# Substitutions in a minibinder against Holliday junction resolvase

The target, Holliday junction resolvase: MSMPNQYLDMSNKILNNKITIEMDGVPPPEIRGNSRSHYKITRHINRKRREAAKYLAMDTIHETGIQSLKPRVIVHYHFYNTREIDLDNLIIGMKSSLDGIVDSGLIEDDAPSKVKLEAEFSLCKKNEKKTLITVSEI

The starting binder, 77 residues long: SRAAEFRRLLRTVGREPVHARRAIFAALWVKVGDSIGTFTPEEIRALTAILRQALRDSDPVFRDLARDLLGIVRASQ

Predicted complex (target, then binder):
């Protein structure tokens, strides 16, 4: 009976619901937690990174057909850089990108009841600098 | 090289659907903001060519992304 197999295939796709977004490099120094930059500079960088994350997420939604993920979700940041940077400073630099992901409709909001944040860091070569943002249902 | 990647984008980006064009420029936005100081004059010329083409795009969001990115390029020069 082909319908049971079809339903099983749909169930497997649901169980693997996660979306990964790649951003070039890590949050720049101006928006990190230890930043001393002028507010107008940090506001500009954050606004543009929010827009970038929104459009990257919307493209991934379109490609995967996953309109949104149901809370609670894990938002996982994997930072790749040529030298170590404290994770807490990098996570603060991701606030605008998370706002952009909310703006895309992928997740409803970033309240603690809806989102669990995780982060990790890897050393890499200069041409491998990136941030992977993975959003997955719990 | 980046210049070759930009020249390839110049030939292809206009054929992409709107959501892909916006995402490509969002990715460029992040790359340019992080590394513009390392771009060669050839890379700047190739990037500028993409941006000039994008300023004529039918999609107003894509045009706005291109305008903002061109402003960053000009400010870096």
């Amino acid at each position: 009976m082909s319908m049971p197999n079809q339903y099983l295939d749909m169930s497997n796709k649901i169980l693997n619901n996660k979306i990964t977004i790649e951003m070039d490099g890590v949050p720049p120094p101006e928006i990190r937690g230890n930043s001393r930059s002028h507010y107008k500079i940090t506001r500009h960088i954050n606004r543009k990174r929010r827009e970038a994350a929104k459009y990257l997420a919307m493209d991934t939604i379109h490609e995967t057909g996953i309109q949104s993920l149901k809370p609670r979700v894990i938002v996982h940041y994997h930072f790749y850089n040529t030298r170590e940077i404290d994770l807490d400073n990098l996570i603060i630099g991701m606030k605008s990108s998370l706002d952009g992901i909310v703006d895309s409709g992928l997740i409803e909001d970033d309240a603690p009841s809806k989102v669990k944040l995780e982060a990790e860091f890897s050393l890499c070569k200069k041409n491998e600098k990136k941030t992977l943002i993975t959003v997955s249902e719990i | 090289s980046r210049a070759a990647e930009f020249r390839r984008l110049l030939r292809t980006v206009g054929r992409e659907p709107v959501h892909a064009r916006r995402a490509i420029f969002a990715a460029l936005w992040v790359k340019v903001g992080d590394s513009i100081g390392t771009f060669t004059p050839e890379e700047i010329r190739a990037l500028t060519a993409i941006l000039r083409q994008a300023l004529r795009d039918s999609d107003p969001v894509f045009r706005d992304l291109a305008r903002d990115l061109l402003g960053i390029v000009r400010a870096s020069q």

The site centres on a target helix bearing Lys48, Glu51, Ala52, Tyr55, Leu56, Asp59 and His62, with Asp24 on a nearby strand. The binder meets this mixed charged and nonpolar surface with its helices 2 and 4. None of these binders has been made or assayed; their structures and binding effects are predictions.

Each candidate substitutes residues in the working design, meaning the best binder so far, and is compared with it.

## Glycine in place of Lys31, isoleucine in place of Asp34, leucine in place of Asp68

Lys31 forms a salt bridge with target Asp24, which Asp34 also approaches, while Asp68 pairs with target Lys48 near target Glu51. What does removing all three charges do?

The predicted effect is strongly negative, and no reliable binding arrangement emerges. Losing the salt bridges may outweigh any relief from repulsion, and glycine may loosen helix 2.

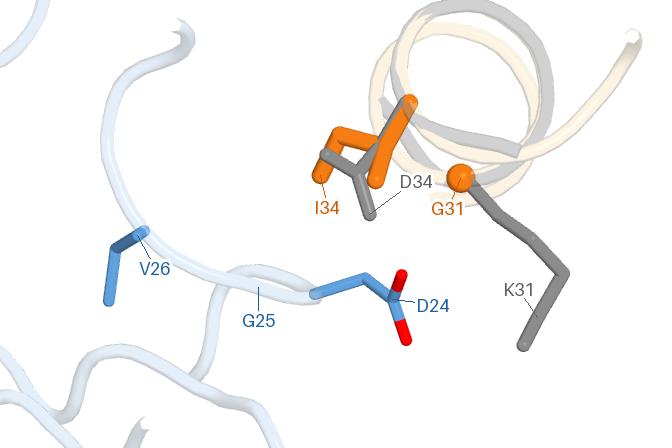
Isoleucine in place of Asp34 and glycine in place of Lys31, overlaid on the earlier pose, with old side chains gray, new ones orange, and target Asp24, Gly25 and Val26 blue. Throughout, dashed lines are the polar contacts of just the one model drawn; the text follows the consensus of the predictions, so the two can differ.

## Arginine in place of His19, leucine in place of Arg22, asparagine in place of Val30

Along helix 2, His19 hydrogen-bonds to target Asp59 and His62, Arg22 rests on target Tyr55, and Val30 meets target Asp24. How does this candidate fare?

It has a large negative predicted effect and cannot be placed with confidence. Three contact residues change together, so the blame cannot be divided.

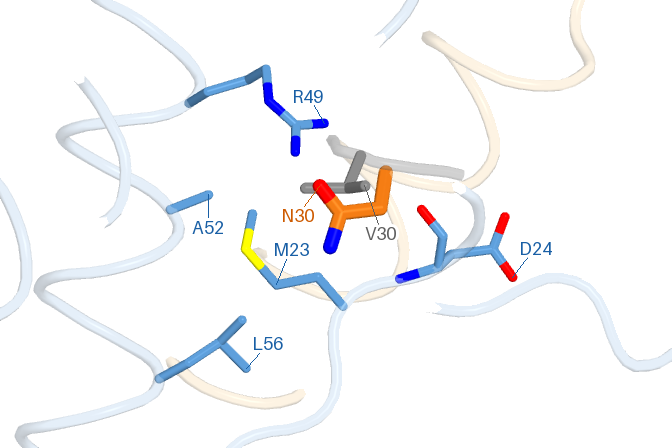
Asparagine in place of Val30, overlaid on the earlier pose near target Met23, Asp24 and Leu56.

## Valine in place of His19, arginine in place of Ala27, tryptophan in place of Val30

His19 bonds to target Asp59 and His62, Ala27 grazes target Leu56, and Val30 lies against target Asp24. What follows from reshaping this face of helix 2?

The predicted effect is sharply negative, leaving the binder's position uncertain. Valine cannot make histidine's hydrogen bonds, and the two larger side chains may crowd the target.

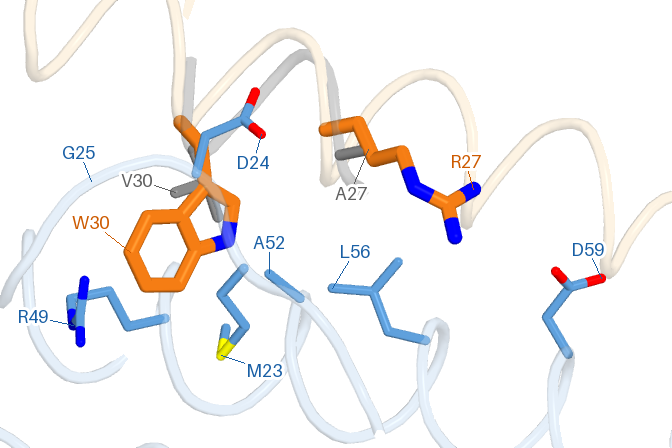
Tryptophan in place of Val30 and arginine in place of Ala27, with target Met23, Asp24 and Leu56.

## Phenylalanine in place of Leu65

Leu65, on helix 4, only brushes target Glu51. What does an aromatic ring do here?

Its predicted effect is strongly positive, and this candidate becomes the working design. Phe65 packs against target Lys48, Glu51, Ala52 and Tyr55, probably filling space that leucine leaves open. Even charged side chains have carbon stems on which a ring can rest.

The binder also shifts, bringing Ala26 against target Leu56, Trp29 against target Arg49 and Val30 against target Met23. Part of the gain may therefore come from a better seating of helix 2.

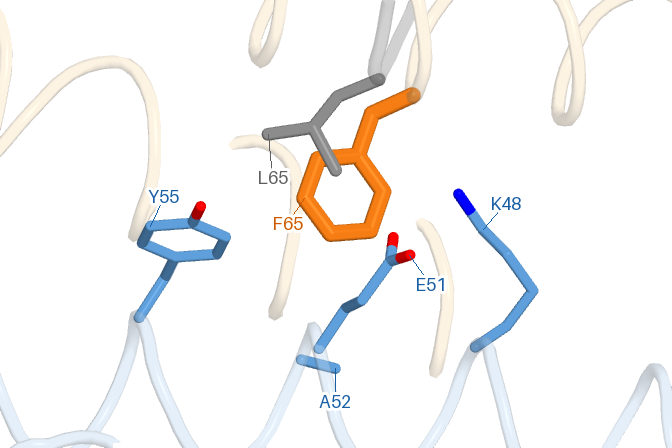
Phenylalanine in place of Leu65, with target Lys48, Glu51, Ala52 and Tyr55.

## Leucine in place of Ala23, tyrosine in place of Lys31

On helix 2, Ala23 sits against target Asp59 and Lys31 pairs with target Asp24. How do two bulky, uncharged replacements compare?

Together they have a heavily negative predicted effect, with no dependable placement. Tyrosine gives up the salt bridge, and leucine may not fit beside the target helix.

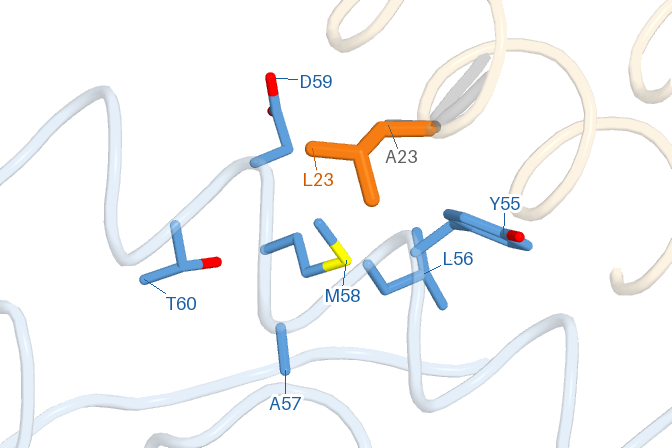
Leucine in place of Ala23, overlaid on the earlier pose near target Tyr55, Leu56 and Asp59.

## Arginine in place of His19, glutamine in place of Ala23, tyrosine in place of Ala27

His19 now packs and hydrogen-bonds with target His62, Ala23 meets target Asp59, and Ala27 skims target Leu56. What happens when all three grow?

The predicted effect is strongly negative, and the complex is poorly defined. Added bulk on successive turns could hold helix 2 away from the target.

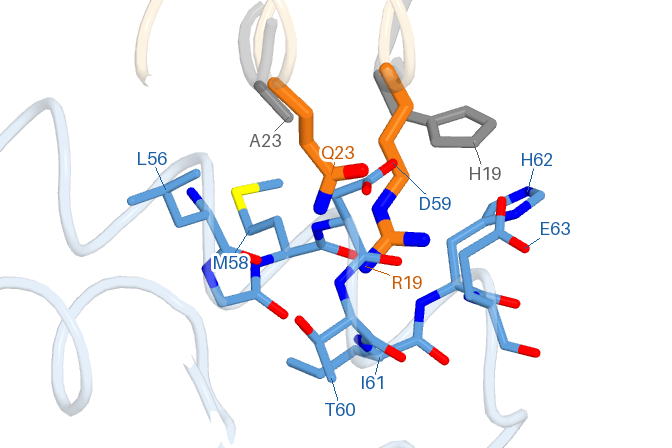
Arginine in place of His19 and glutamine in place of Ala23, overlaid on the earlier pose near target Asp59 and His62.

## Arginine in place of His19, serine in place of Thr38, arginine in place of Ala49

His19 bonds to target His62, Thr38 on the same helix just reaches target Lys126, and Ala49 on helix 3 has no consistent partner. Where does this candidate land?

Its predicted effect is far on the negative side, without a trustworthy arrangement. Losing His19 is the likeliest cause, since only that residue of the three makes substantial contact.

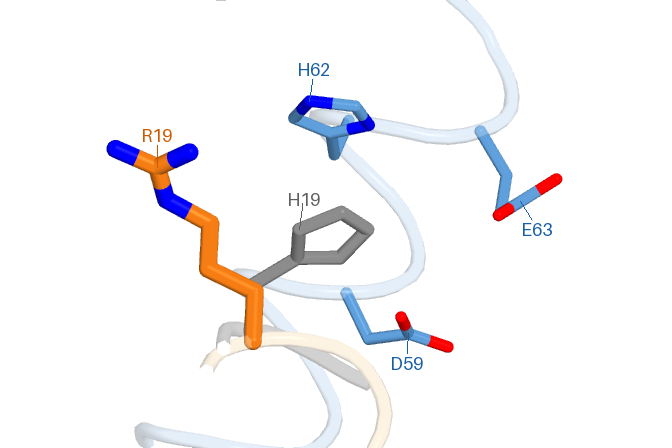
Arginine in place of His19, overlaid on the earlier pose near target Asp59, His62 and Glu63.

## Glutamine in place of His19, methionine in place of Ala26

His19 engages target His62, while Ala26, midway along helix 2, nestles against target Ala52 and Leu56. What do these more flexible side chains bring?

They bring a large negative predicted effect and an unsettled placement. Glutamine can hydrogen-bond but lacks histidine's ring, and methionine may be too long for alanine's space.

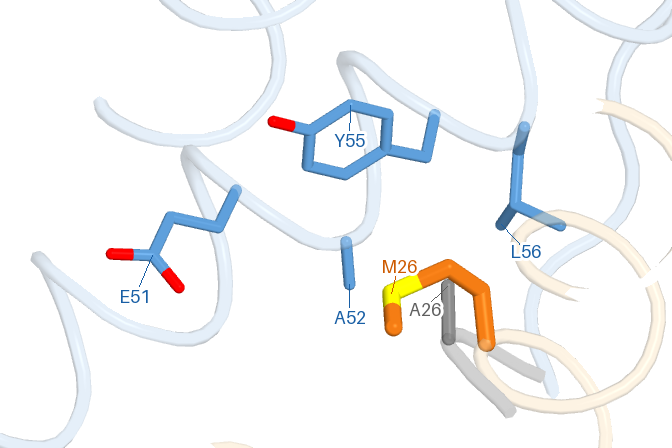
Methionine in place of Ala26, overlaid on the earlier pose near target Ala52, Tyr55 and Leu56.

## Tyrosine in place of Arg22, histidine in place of Lys31, tryptophan in place of Val61

Arg22 on helix 2 and Val61 on helix 4 both touch target Tyr55, and Lys31 pairs with target Asp24. What comes of introducing three rings?

The predicted effect is steeply negative, and no clear binding mode remains. The space around target Tyr55 may be overfilled, and mostly neutral histidine is a poor stand-in for lysine's charge.

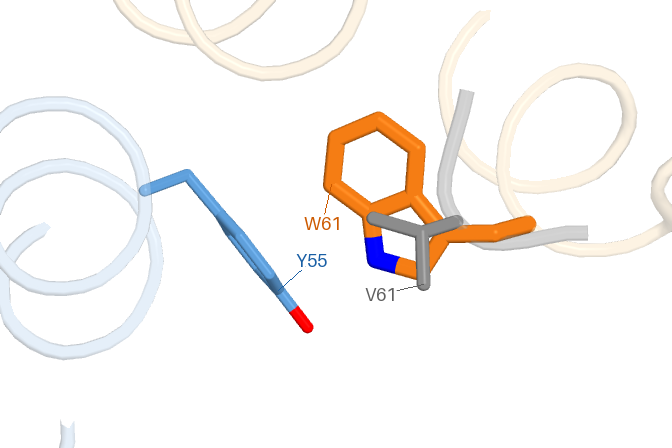
Tryptophan in place of Val61, overlaid on the earlier pose beside target Tyr55.

## Threonine in place of His19

His19 both leans on target His62 and hydrogen-bonds to it. How does a smaller polar residue compare?

This substitution alone has a strongly negative predicted effect, and the binder cannot be reliably positioned. Histidine's particular shape and bonding geometry probably matter, which also fits the candidates carrying arginine, valine or glutamine here.

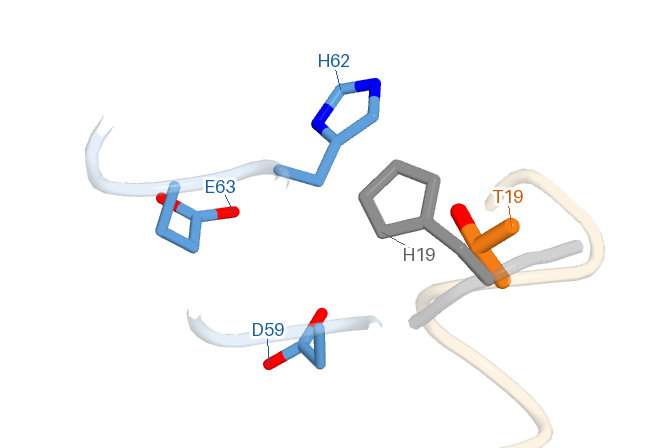
Threonine in place of His19, overlaid on the earlier pose near target Asp59, His62 and Glu63.

## Methionine in place of Arg22, proline in place of Ala26

Arg22 lies on target Tyr55, and Ala26, a turn away, contacts target Ala52 and Leu56. What does this pair of substitutions do?

Its predicted effect is severely negative, with the fit left in doubt. Proline lacks the backbone hydrogen that a helix needs and may distort helix 2, though methionine could contribute too.

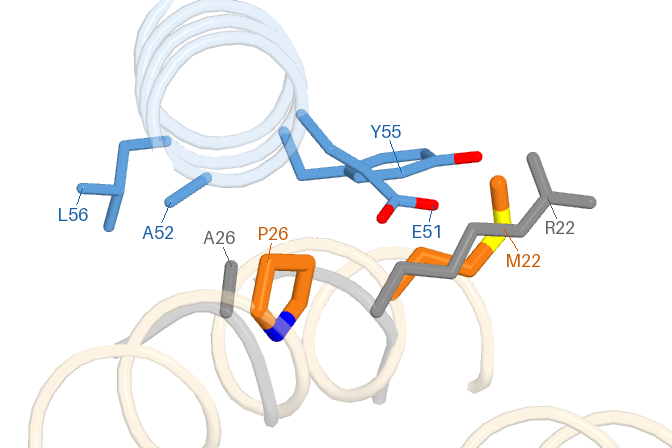
Proline in place of Ala26 and methionine in place of Arg22, with target Ala52, Tyr55 and Leu56.

## Arginine in place of Lys31, isoleucine in place of Leu69

Lys31 packs against target Asp24 in a salt bridge, whereas Leu69 on helix 4 makes no lasting target contact. What results from two conservative substitutions?

The predicted effect is large and positive, and both enter the working design. Arg31 keeps lysine's contacts, and Ile69 still has no regular partner. Elsewhere, binder Asp68 regains its salt bridge with target Lys48 and loses a hydrogen bond to target His44. Arginine's broad charged group may suit aspartate better, but neither substitution is tried alone.

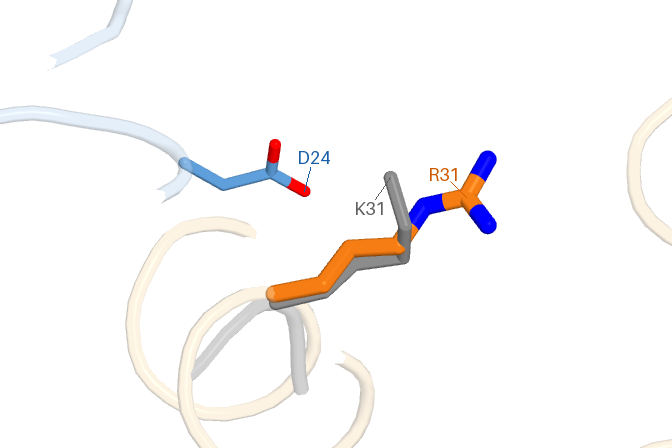
Arginine in place of Lys31, with target Asp24.

## Tyrosine in place of Leu10, alanine in place of Gly33, leucine in place of Ile50

These residues lie on helices 1, 2 and 3 respectively, and none consistently touches the target. What effect, if any, does replacing them have?

The predicted effect is positive, so all three are carried forward. The new residues make no steady target contact either, so contacts do not explain the gain. A steadier fold is one possibility, as alanine favors helices more than glycine does.

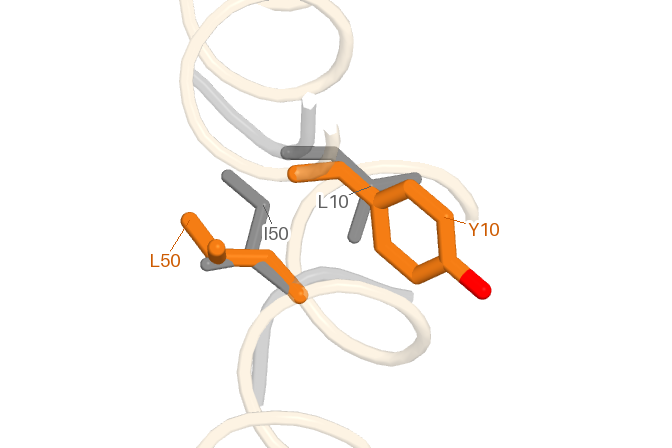
Tyrosine in place of Leu10 and leucine in place of Ile50, with no target residue near enough to draw.

## Leucine in place of Ala20, lysine in place of Ala23, glutamate in place of Asp64

Target Asp59 touches Ala20 lightly and Ala23 more fully, while Asp64 on helix 4 pairs with target Lys48 near target Glu51. How do longer side chains fare?

A strongly negative predicted effect follows, with no convincing placement. Lysine could in principle pair with target Asp59, but position 23 may lack room, as the candidates with leucine and glutamine also suggest.

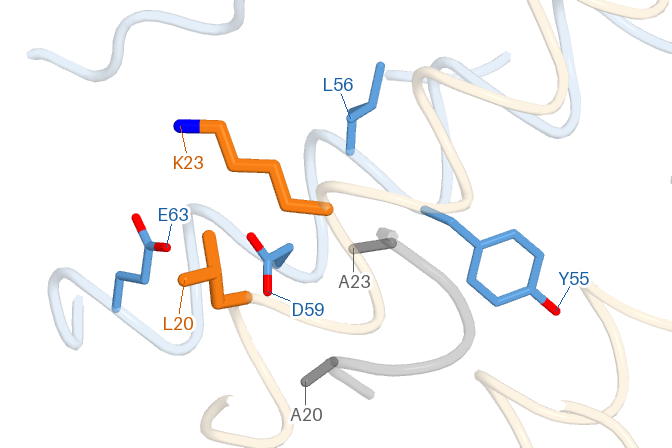
Lysine in place of Ala23 and leucine in place of Ala20, with target Leu56, Asp59 and Glu63.

## Tyrosine in place of Ala26, glutamine in place of Trp29

Ala26 faces target Ala52 and Leu56, and Trp29 rests on target Lys48 and Arg49. What if helix 2 gains one ring and loses another?

The predicted effect is deeply negative, and the arrangement becomes uncertain. Tyrosine may collide with the target helix, while glutamine offers less packing surface than tryptophan.

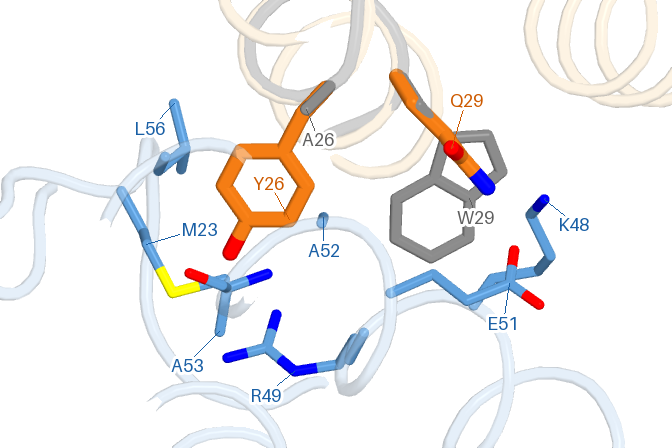
Tyrosine in place of Ala26 and glutamine in place of Trp29, overlaid on the earlier pose near target Lys48, Arg49, Ala52 and Leu56.

## Leucine in place of Phe65

Phe65 contacts target Lys48, Glu51, Ala52 and Tyr55. What does restoring the starting residue do now?

The predicted effect is negative, and the working design keeps phenylalanine. Leu65 makes only glancing contact with target Tyr55, supporting the idea that the ring fills space leucine cannot.

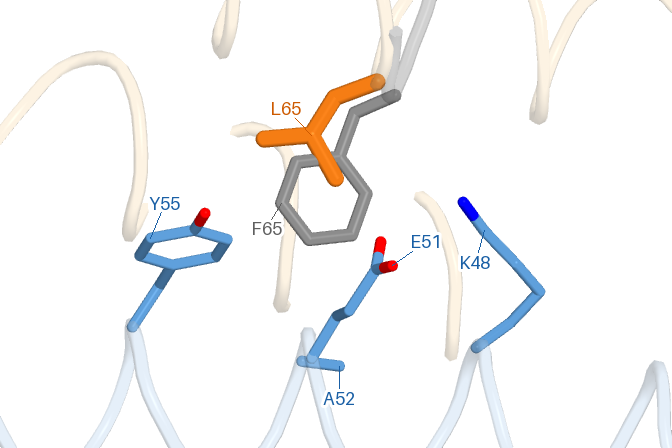
Leucine in place of Phe65, with target Lys48, Glu51, Ala52 and Tyr55.

## Arginine in place of Ala26, alanine in place of Asp34

Ala26 packs against target Ala52 and Leu56, while Asp34 now only skirts target Asp24, Gly25 and Val26. How does this candidate compare?

Its predicted effect is strongly negative, and no reliable complex emerges. A long, charged side chain probably fits badly in the tight nonpolar space at position 26, although the other substitution may share responsibility.

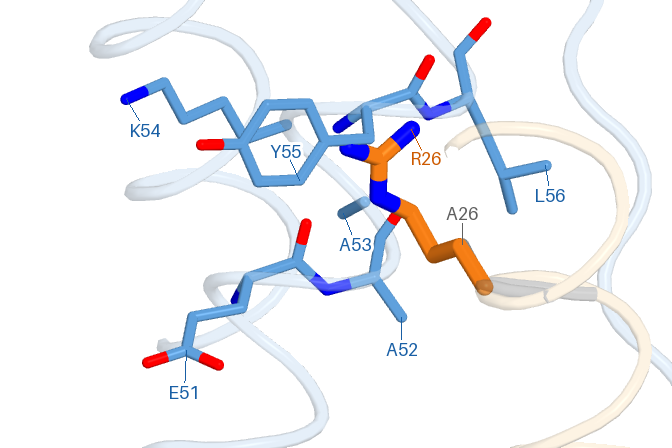
Arginine in place of Ala26, overlaid on the earlier pose near target Glu51, Ala52 and Leu56.

## Valine in place of Ala26

Ala26 presents a single methyl group to target Ala52 and Leu56. What do two more carbons do?

They have a large negative predicted effect, leaving the binder without a well-defined position. The helices seem to approach too closely for a branched side chain, and valine also favors helices less. Limited room would fit every other replacement tried here.

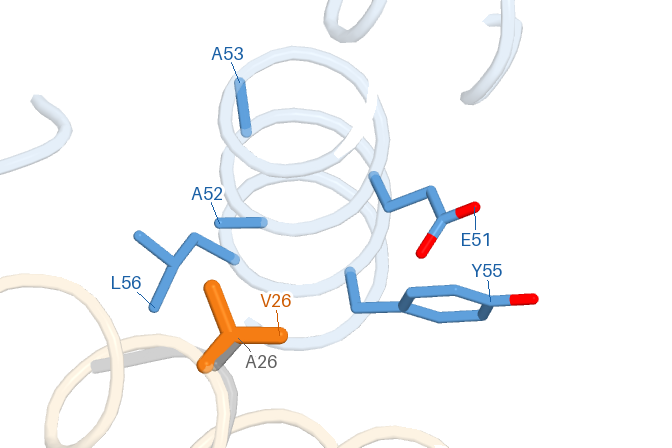
Valine in place of Ala26, overlaid on the earlier pose near target Ala52, Tyr55 and Leu56.

## The final design and what the target wants

The best design of the series: SRAAEFRRLYRTVGREPVHARRAIFAALWVRVADSIGTFTPEEIRALTALLRQALRDSDPVFRDFARDILGIVRASQ

It differs from the start by Tyr10, Arg31, Ala33, Leu50, Phe65 and Ile69. Their combined predicted effect is strongly positive, and the interface is modelled with confidence.

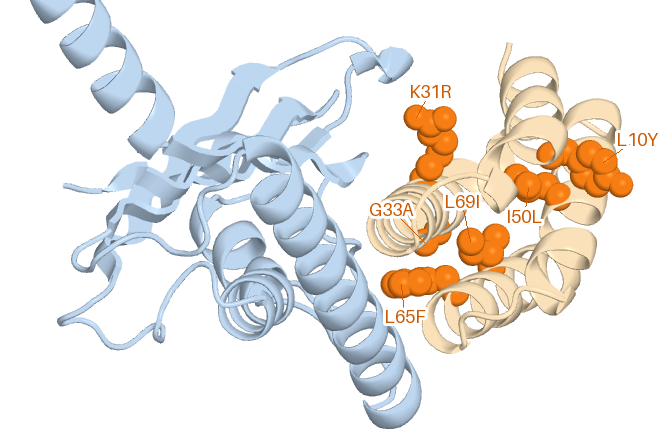
The whole final complex, with the target pale blue, the binder pale orange and side chains that differ from the start as orange spheres.

The predictions favor three binder features most clearly, each supported by a single substitution. These are histidine at 19 to bond with target His62, a small alanine at 26 against target Ala52 and Leu56, and phenylalanine at 65 to cover target Lys48, Glu51, Ala52 and Tyr55.

With less certainty, since the evidence comes from combined substitutions, they favor a positive charge at 31, preferably arginine, facing target Asp24, and a small residue at 23. The best design also keeps Arg22 and Val61 on target Tyr55, Trp29 on target Lys48 and Arg49, Val30 on target Met23 and Asp24, and Asp64 and Asp68 paired with target Lys48.

The predictions argue against replacing His19, removing the charge at 31, putting proline in the middle of helix 2, or adding bulk where that helix's alanines meet the target.